Engineer: The target is the pyrroloquinoline quinone biosynthesis peptide chaperone PqqD from Acidobacteriota: MVRARVAELTDASVPKFAAGCRWGGPTEAPVVLFPEGAIRVEGTGRVILELCDGHFSLAEIVQKLETQFILAPKGKISADVRTFLEQLHAKRIVDY

The starting nanobody, numbered sequentially along its chain, is: EVQLVESGGGLVQAGGSLRLSCVASGISIRGHVLAWYRQPPGNERDWVATIDDEGTMYADSVKGRFTVSRDNAKNTLYLQMNSLEPEDTATYYCWDVNRDIWGQGTLVTVSS

This is the structural model for those sequences.
Amino acid sequence: MVRARVAELTDASVPKFAAGCRWGGPTEAPVVLFPEGAIRVEGTGRVILELCDGHFSLAEIVQKLETQFILAPKGKISADVRTFLEQLHAKRIVDY
Amino acid sequence: EVQLVESGGGLVQAGGSLRLSCVASGISIRGHVLAWYRQPPGNERDWVATIDDEGTMYADSVKGRFTVSRDNAKNTLYLQMNSLEPEDTATYYCWDVNRDIWGQGTLVTVSS
Repeated sequence: MVRARVAELTDASVPKFAAGCRWGGPTEAPVVLFPEGAIRVEGTGRVILELCDGHFSLAEIVQKLETQFILAPKGKISADVRTFLEQLHAKRIVDY
Repeated sequence: EVQLVESGGGLVQAGGSLRLSCVASGISIRGHVLAWYRQPPGNERDWVATIDDEGTMYADSVKGRFTVSRDNAKNTLYLQMNSLEPEDTATYYCWDVNRDIWGQGTLVTVSS
């Protein structure tokens, strides 16, 4: 039996670090370590990932960021968060 | 002048061993995330191993055969490669992930 489950990112999705992934490096320059490499995480990417603890939906993450970044153009935070999480999911860094 | 310089590559027969070194100058590697990547001839650069203060990670293709380590006092990252296979033939690069600095690479050729 093939366990082929393609996770689609929706407003109800609850993102979290995938198995085998963790933070590394100095606090001021954090890096995410995963089984296929390492990536540098800066700025809003770090803020997004700190909310990916399995307790917040995509909608809630976007709402929290919109509260912090009140001058962002309408819809930009949602689009950026979605794009970022989809990229990390493709790298097996984030599950949702 | 900040740079990483790899050394220790060469020609080795299948089943053999090599130890690669990556010496940093102009920066300290202490506390950094350091990685080895390799680029087989005609292919893209592939991840091999990562080390930080909390531990190591390895690509499945090298687990049990390769060991990454570092010596902060010598400002040097190492890759011990055992049980080498022809498929390990590549240019090996070190990367200081925090500084986003790559070495120039050292060629490893594994003959059958």

Analyst: All structures and outcomes here are computed, and none is measured experimentally.

Engineer: The first round is N98Q+R99V, in CDR3. Binder Asn98 rests against target Pro26 and hydrogen-bonds with Ala29 and Arg40, while binder Arg99 only grazes that arginine. What happens?

Analyst: The predicted effect is positive, and both substitutions carry forward. Gln98 keeps the Pro26 and Ala29 contacts but loses the backbone bond to Arg40, and Val99 has no lasting contact. Removing a positive charge near Arg40 may help, though the substitutions aren't separated.

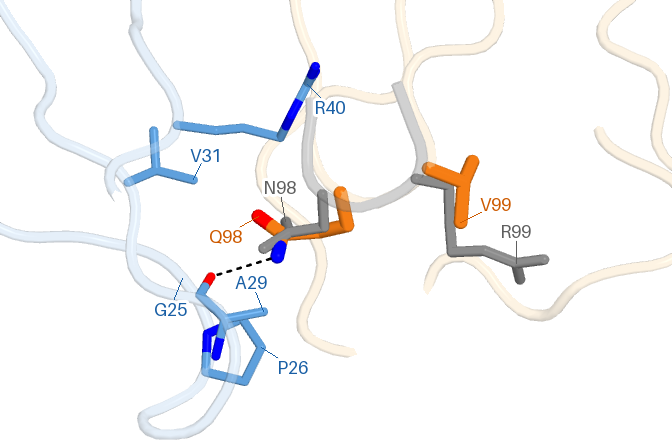
N98Q+R99V near target Pro26, Ala29 and Arg40, with old side chains gray, new ones orange and target residues blue. These views use one predicted model apiece and draw its polar contacts as dashes; the text counts only contacts that most of the models share.

Engineer: What about V33A+E54R? In CDR1, Val33 lies against target Val31 and Leu33; in CDR2, Glu54 forms a salt bridge with target Arg22.

Analyst: The predicted effect is roughly neutral, so neither is kept. Ala33 makes only light contact. Arg54 faces Arg22's like charge but hydrogen-bonds to the backbone of target Trp23. Binder Asp52 gains contacts with target Gly25 and Leu33, so gains and losses may cancel.

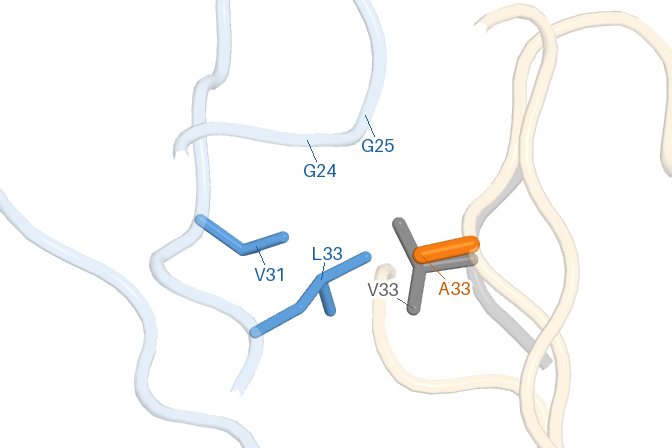
V33A beside target Gly25, Val31 and Leu33.

Engineer: Next is W95P+Q98W+D100L, all in CDR3. Trp95 brushes target Ala38, Gln98 meets target Pro26 and Ala29, and Asp100 is salt-bridged to target Arg40.

Analyst: Compared with the best design so far, this is predicted to destabilize the complex greatly. No reliable binding arrangement emerges, so explanations are tentative: proline could distort the loop's base, and leucine cannot pair with arginine's charge.

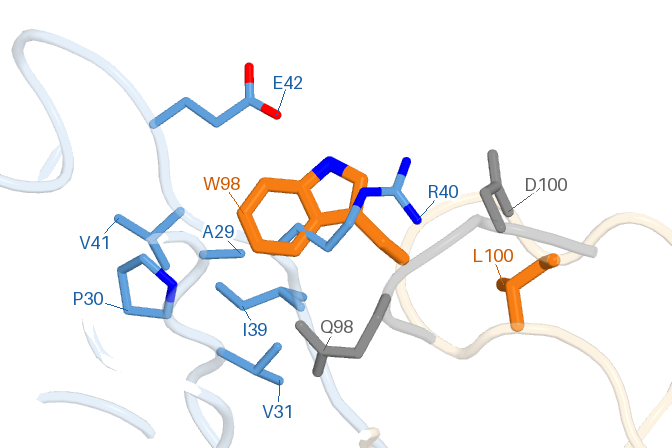
Q98W and D100L overlaid on the earlier pose, near target Ala29, Val31 and Arg40.

Engineer: How does D52T+G55N fare in CDR2? Asp52 has a salt bridge to target Arg22, which Gly55 just skims.

Analyst: The predicted effect is strongly negative, and the nanobody's placement becomes uncertain. Threonine lacks the charge for that bridge, and the loop may also need glycine's backbone flexibility.

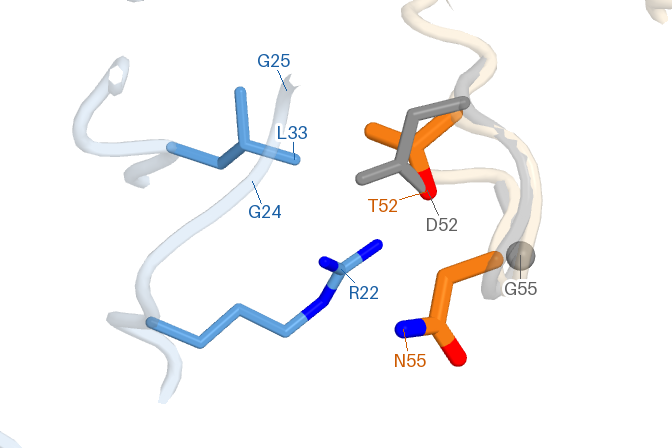
D52T+G55N overlaid on the earlier pose, near target Arg22, Gly25 and Leu33.

Engineer: And T50N+D52Q+Q98E? Binder Thr50 sits against target Leu33, Asp52 pairs with target Arg22, and Gln98 contacts target Pro26 and Ala29.

Analyst: Together they are predicted to destabilize the complex severely, leaving no dependable pose. Neutral glutamine cannot replace the salt bridge, and asparagine probably suits a leucine neighbor less well than threonine, with its methyl group.

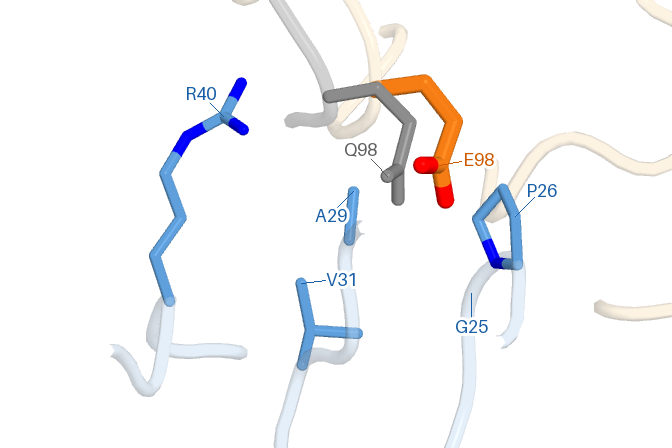
Q98E near target Pro26, Ala29 and Arg40.

Engineer: Consider G31N+T50D+D52E. Gly31 in CDR1 lightly touches target Gly25 and Pro26; Thr50 and Asp52 meet target Leu33 and Arg22, respectively.

Analyst: The predicted effect is heavily negative, with no trustworthy model of the complex. Burying a charge against Leu33 could be costly, and glutamate's extra length may misplace the charge at 52.

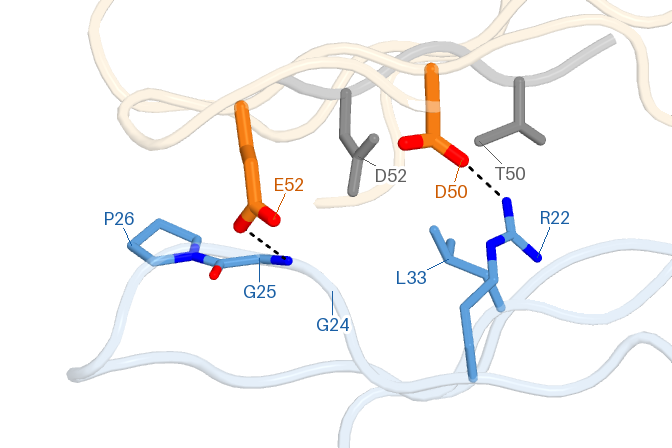
D52E and T50D near target Arg22, Gly25 and Leu33.

Engineer: What does E54Q+V97G do? Glu54 pairs with target Arg22. Val97 in CDR3 nestles against target Val31 and Ala38, and makes a backbone hydrogen bond with Arg40.

Analyst: It is predicted to destabilize the complex. Gln54 still touches Arg22 without the salt bridge, and Gly97 keeps only the backbone bond. Since losing Glu54 was tolerated alongside V33A, the missing valine packing is the likelier cause.

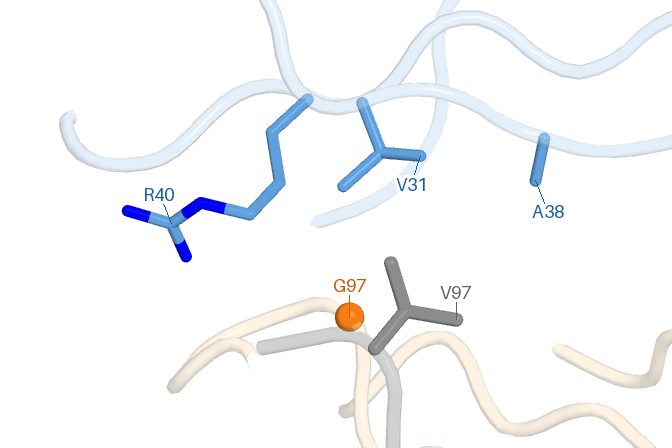
V97G near target Val31, Ala38 and Arg40.

Engineer: Then comes T50M+M57L+D100M. Thr50 touches target Leu33, Met57 in CDR2 stretches along target Leu33, Phe34 and Pro35, and Asp100 pairs with target Arg40.

Analyst: Here the predicted effect is very negative, and no binding mode is well supported. Methionine might crowd position 50, branched leucine may fit the target's surface less well, and the charge at 100 is gone.

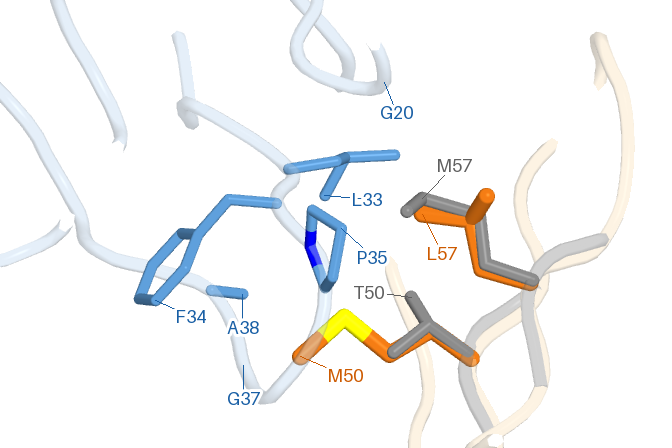
M57L and T50M overlaid on the earlier pose, near target Leu33, Phe34 and Pro35.

Engineer: What about D52E+G55I? Asp52 bridges to target Arg22, and Gly55 is at the edge of its reach.

Analyst: The pair is predicted to destabilize the complex sharply, with the pose unresolved. Keeping a negative charge at 52 is not enough here. Either its reach matters, or isoleucine strains the turn, or both.

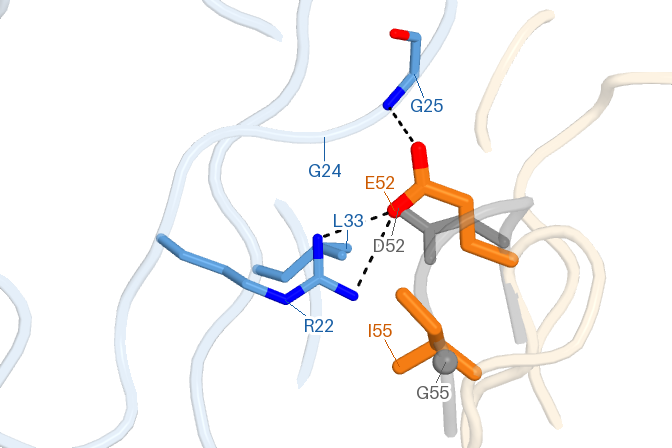
D52E+G55I near target Arg22, Gly25 and Leu33.

Engineer: Now H32N+V33A+Q98T. His32 in CDR1 has no persistent contact, Val33 leans on target Val31 and Leu33, and Gln98 touches target Pro26 and hydrogen-bonds to Ala29's backbone.

Analyst: This is predicted to stabilize the complex and becomes the best design so far. Asn32 and Ala33 touch the target only lightly. Thr98 keeps Pro26 and trades the Ala29 bond for a backbone bond with Arg40. Framework Tyr37 now hydrogen-bonds to target Ala38's backbone, while Asp52 bonds to target Gly25's backbone and meets Leu33. Those Asp52 gains also accompanied V33A earlier, suggesting alanine allows a closer approach, though no single substitution can be credited.

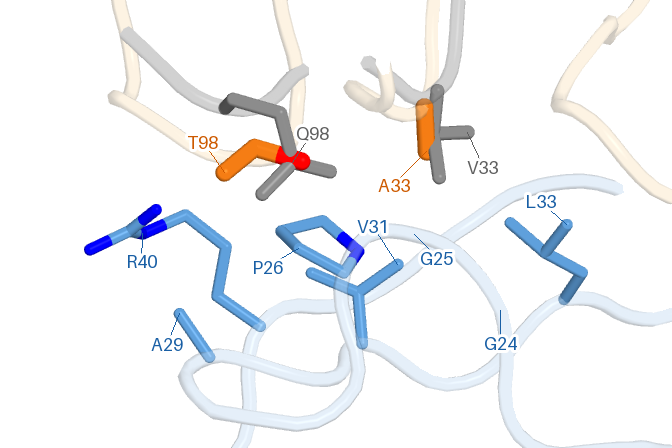
Q98T and V33A near target Pro26, Val31, Leu33 and Arg40.

Engineer: On that new background, how about G31R+E54N+V97I? Gly31 skims target Gly25 and Pro26, Glu54 pairs with target Arg22, and Val97 contacts target Val31, Ala38 and Arg40.

Analyst: The predicted effect is strongly negative. Arg31 makes only glancing contacts, Asn54 loses the salt bridge, and Ile97 retains valine's partners. However, binder Tyr37 loses its bond to Ala38, and binder Trp95 loses its packing against Ala38 and Arg40. The larger isoleucine may push these neighbors away.

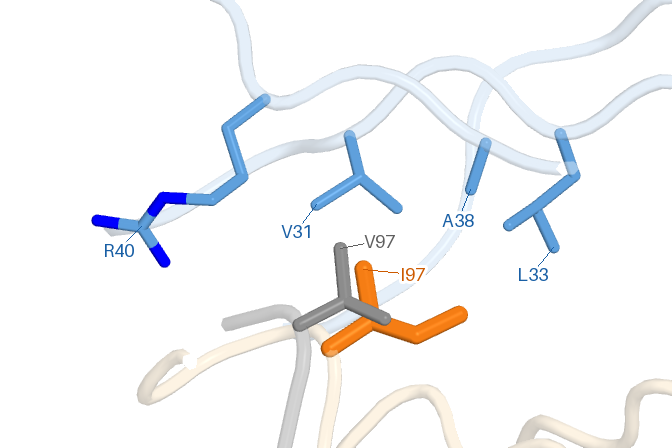
V97I near target Val31, Ala38 and Arg40.

Engineer: Next, G55I+Y58E+D100T. Gly55 and Tyr58 in CDR2 have faint contacts with target Arg22 and Pro35, respectively, and Asp100 pairs with target Arg40.

Analyst: A large destabilization of the complex is predicted, without a credible pose. Threonine removes the charge facing Arg40, while the CDR2 substitutions might disturb the binder's own shape.

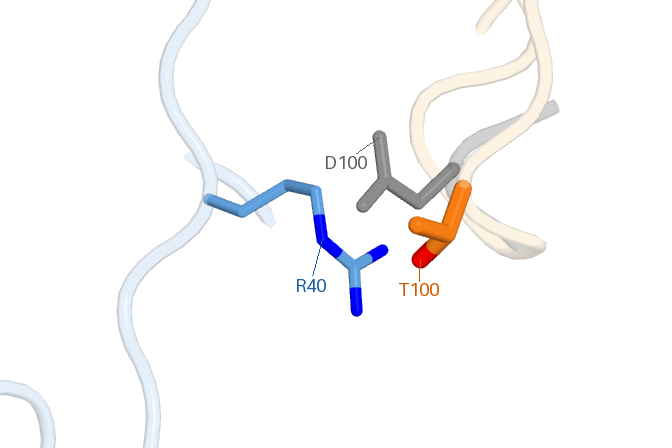
D100T overlaid on the earlier pose, beside target Arg40.

Engineer: And D52S+G55D? Asp52 now engages target Arg22, Gly25 and Leu33, while Gly55 grazes Arg22.

Analyst: The predicted effect is severely negative, and the binder finds no clear position. Moving the acid to 55 does not compensate, perhaps because aspartate at 52 is placed to serve both Arg22 and the target backbone.

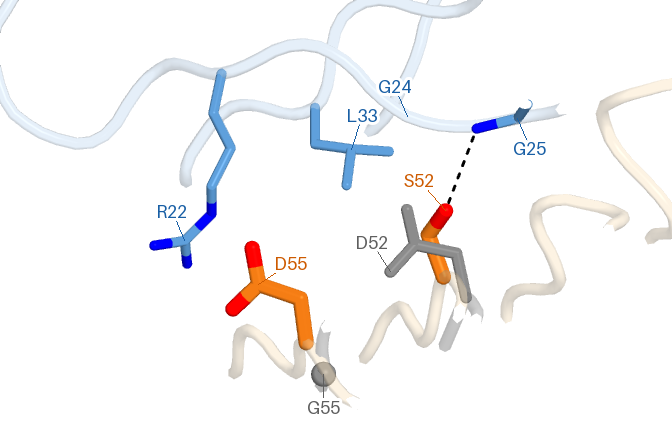
D52S+G55D near target Arg22, Gly25 and Leu33.

Engineer: What happens with N32V+Y58N? Asn32 brushes target Gly25 and Pro26, and Tyr58 brushes target Pro35.

Analyst: They are predicted to destabilize the complex greatly, and no pose is convincing. Such light contacts don't explain so large a change.

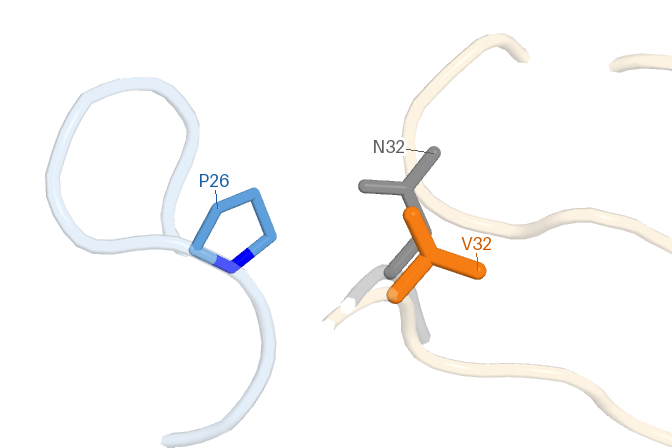
N32V beside target Pro26.

Engineer: Take A33E+T50W. Ala33 sits just within reach of target Gly25, Val31 and Leu33, and Thr50 rests on that leucine.

Analyst: The predicted effect is very negative, with no reliable placement. A charge and a bulky ring probably both fit poorly where small side chains cover a hydrophobic patch.

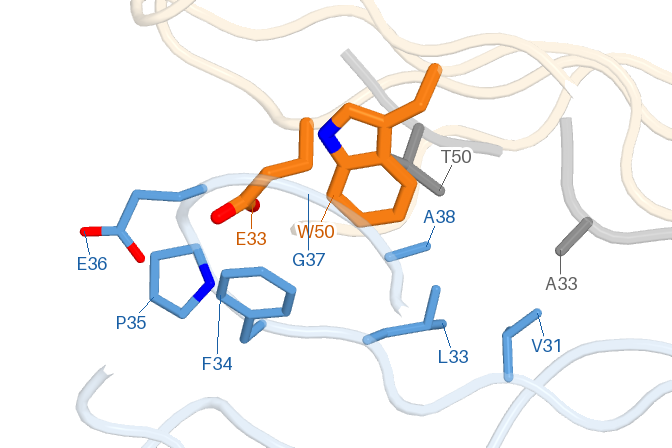
A33E+T50W near target Val31, Leu33 and Ala38.

Engineer: How about A33F+D52G+V97Q? Ala33 lightly meets target Gly25, Val31 and Leu33; Asp52 holds target Arg22, Gly25 and Leu33; Val97 contacts target Val31, Ala38 and Arg40.

Analyst: The complex is predicted to be heavily destabilized, its geometry uncertain. Phenylalanine could crowd the patch, glycine removes the acid, and glutamine brings a polar group to nonpolar neighbors.

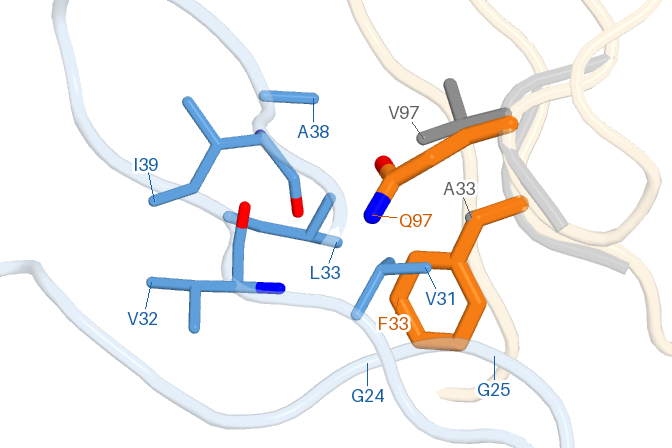
V97Q and A33F overlaid on the earlier pose, near target Val31, Leu33 and Ala38.

Engineer: What of G31N+D100L? Gly31 lies at the fringe of target Gly25 and Pro26, and Asp100 is salt-bridged to target Arg40.

Analyst: The predicted effect is sharply negative, with no dependable binding mode. Losing the salt bridge is a plausible cause, but every variant replacing Gly31 also fares poorly.

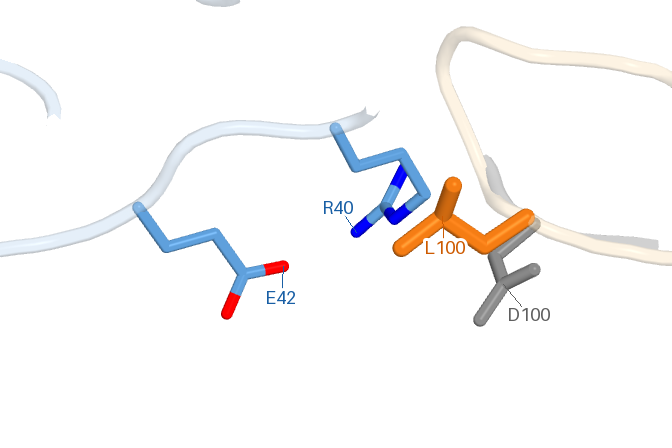
D100L overlaid on the earlier pose, near target Arg40 and Glu42.

Engineer: And A33V+G55L+V97A? Ala33 skims target Gly25, Val31 and Leu33, Gly55 skims target Arg22, and Val97 fits against target Val31 and Ala38, with its backbone bond to Arg40.

Analyst: These are predicted to destabilize the complex severely, leaving the pose in doubt. Valine at 33 was compatible with earlier poses, so suspicion falls more on losing Gly55 or shrinking Val97.

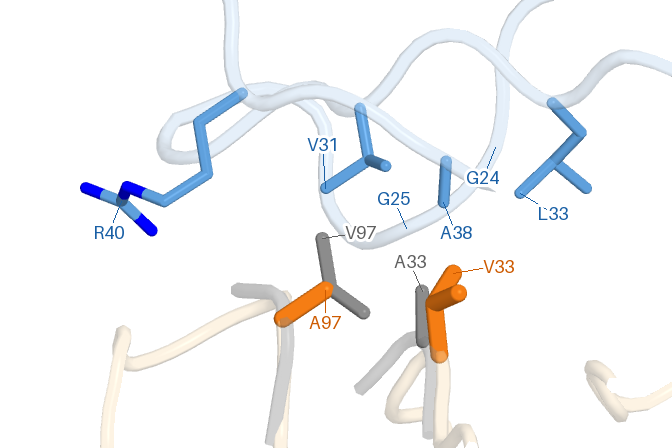
A33V and V97A near target Val31, Leu33 and Ala38.

Engineer: What about E54D+G55L+D100W? Glu54 pairs with target Arg22, Gly55 grazes it, and Asp100 pairs with target Arg40.

Analyst: The predicted effect is strongly negative, and no pose can be trusted. Aspartate preserves the charge at 54, so the lost glycine and the missing partner for Arg40 seem likelier causes.

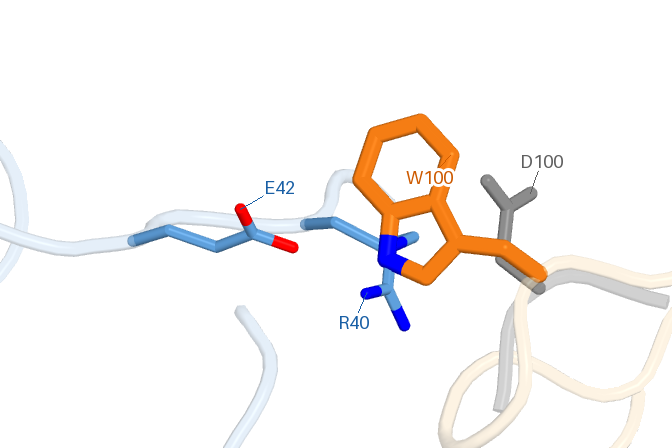
D100W overlaid on the earlier pose, near target Arg40 and Glu42.

Engineer: Which design comes out best overall?

Analyst: The one carrying H32N+V33A+N98T+R99V relative to the start. It is predicted to stabilize the complex far more than the starting nanobody does, although its modelled interface is only moderately certain.

Its sequence is: EVQLVESGGGLVQAGGSLRLSCVASGISIRGNALAWYRQPPGNERDWVATIDDEGTMYADSVKGRFTVSRDNAKNTLYLQMNSLEPEDTATYYCWDVTVDIWGQGTLVTVSS

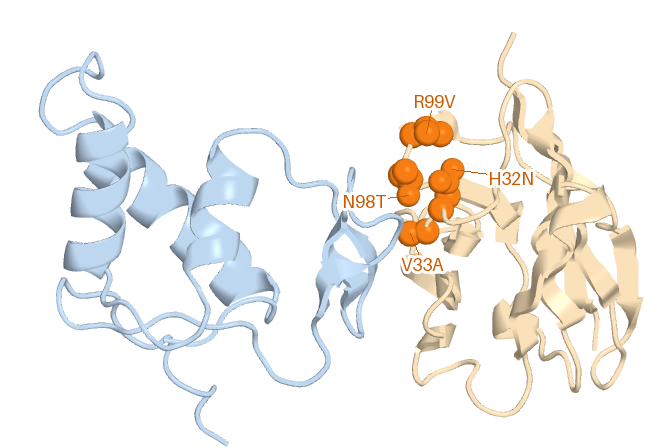
The final complex, with the target pale blue, the binder pale orange and side chains that differ from the start as orange spheres.

Engineer: So what does this target want from a binder?

Analyst: The predictions favor acidic partners for its arginines, with close packing between them. Binder Asp52 and Glu54 face target Arg22, and binder Asp100 faces target Arg40. Glu54 looks the most negotiable.

Over target Val31, Leu33 and Ala38, they favor compact side chains: binder Ala33, Thr50 and Val97. Binder Met57 covers target Leu33 and Phe34, framework Trp47 covers target Pro35 to Gly37, and Trp95 lies against target Ala38 and Arg40. Binder Thr98 rests on target Pro26, and hydrogen bonds from binder Tyr37, Val97 and Thr98 complete the fit.

They disfavor bulk or charge at binder positions 33 and 50, resizing Val97, and replacing Asp52, Asp100, Gly31 or Gly55. Because every round combines substitutions, these preferences are inferred from patterns across variants.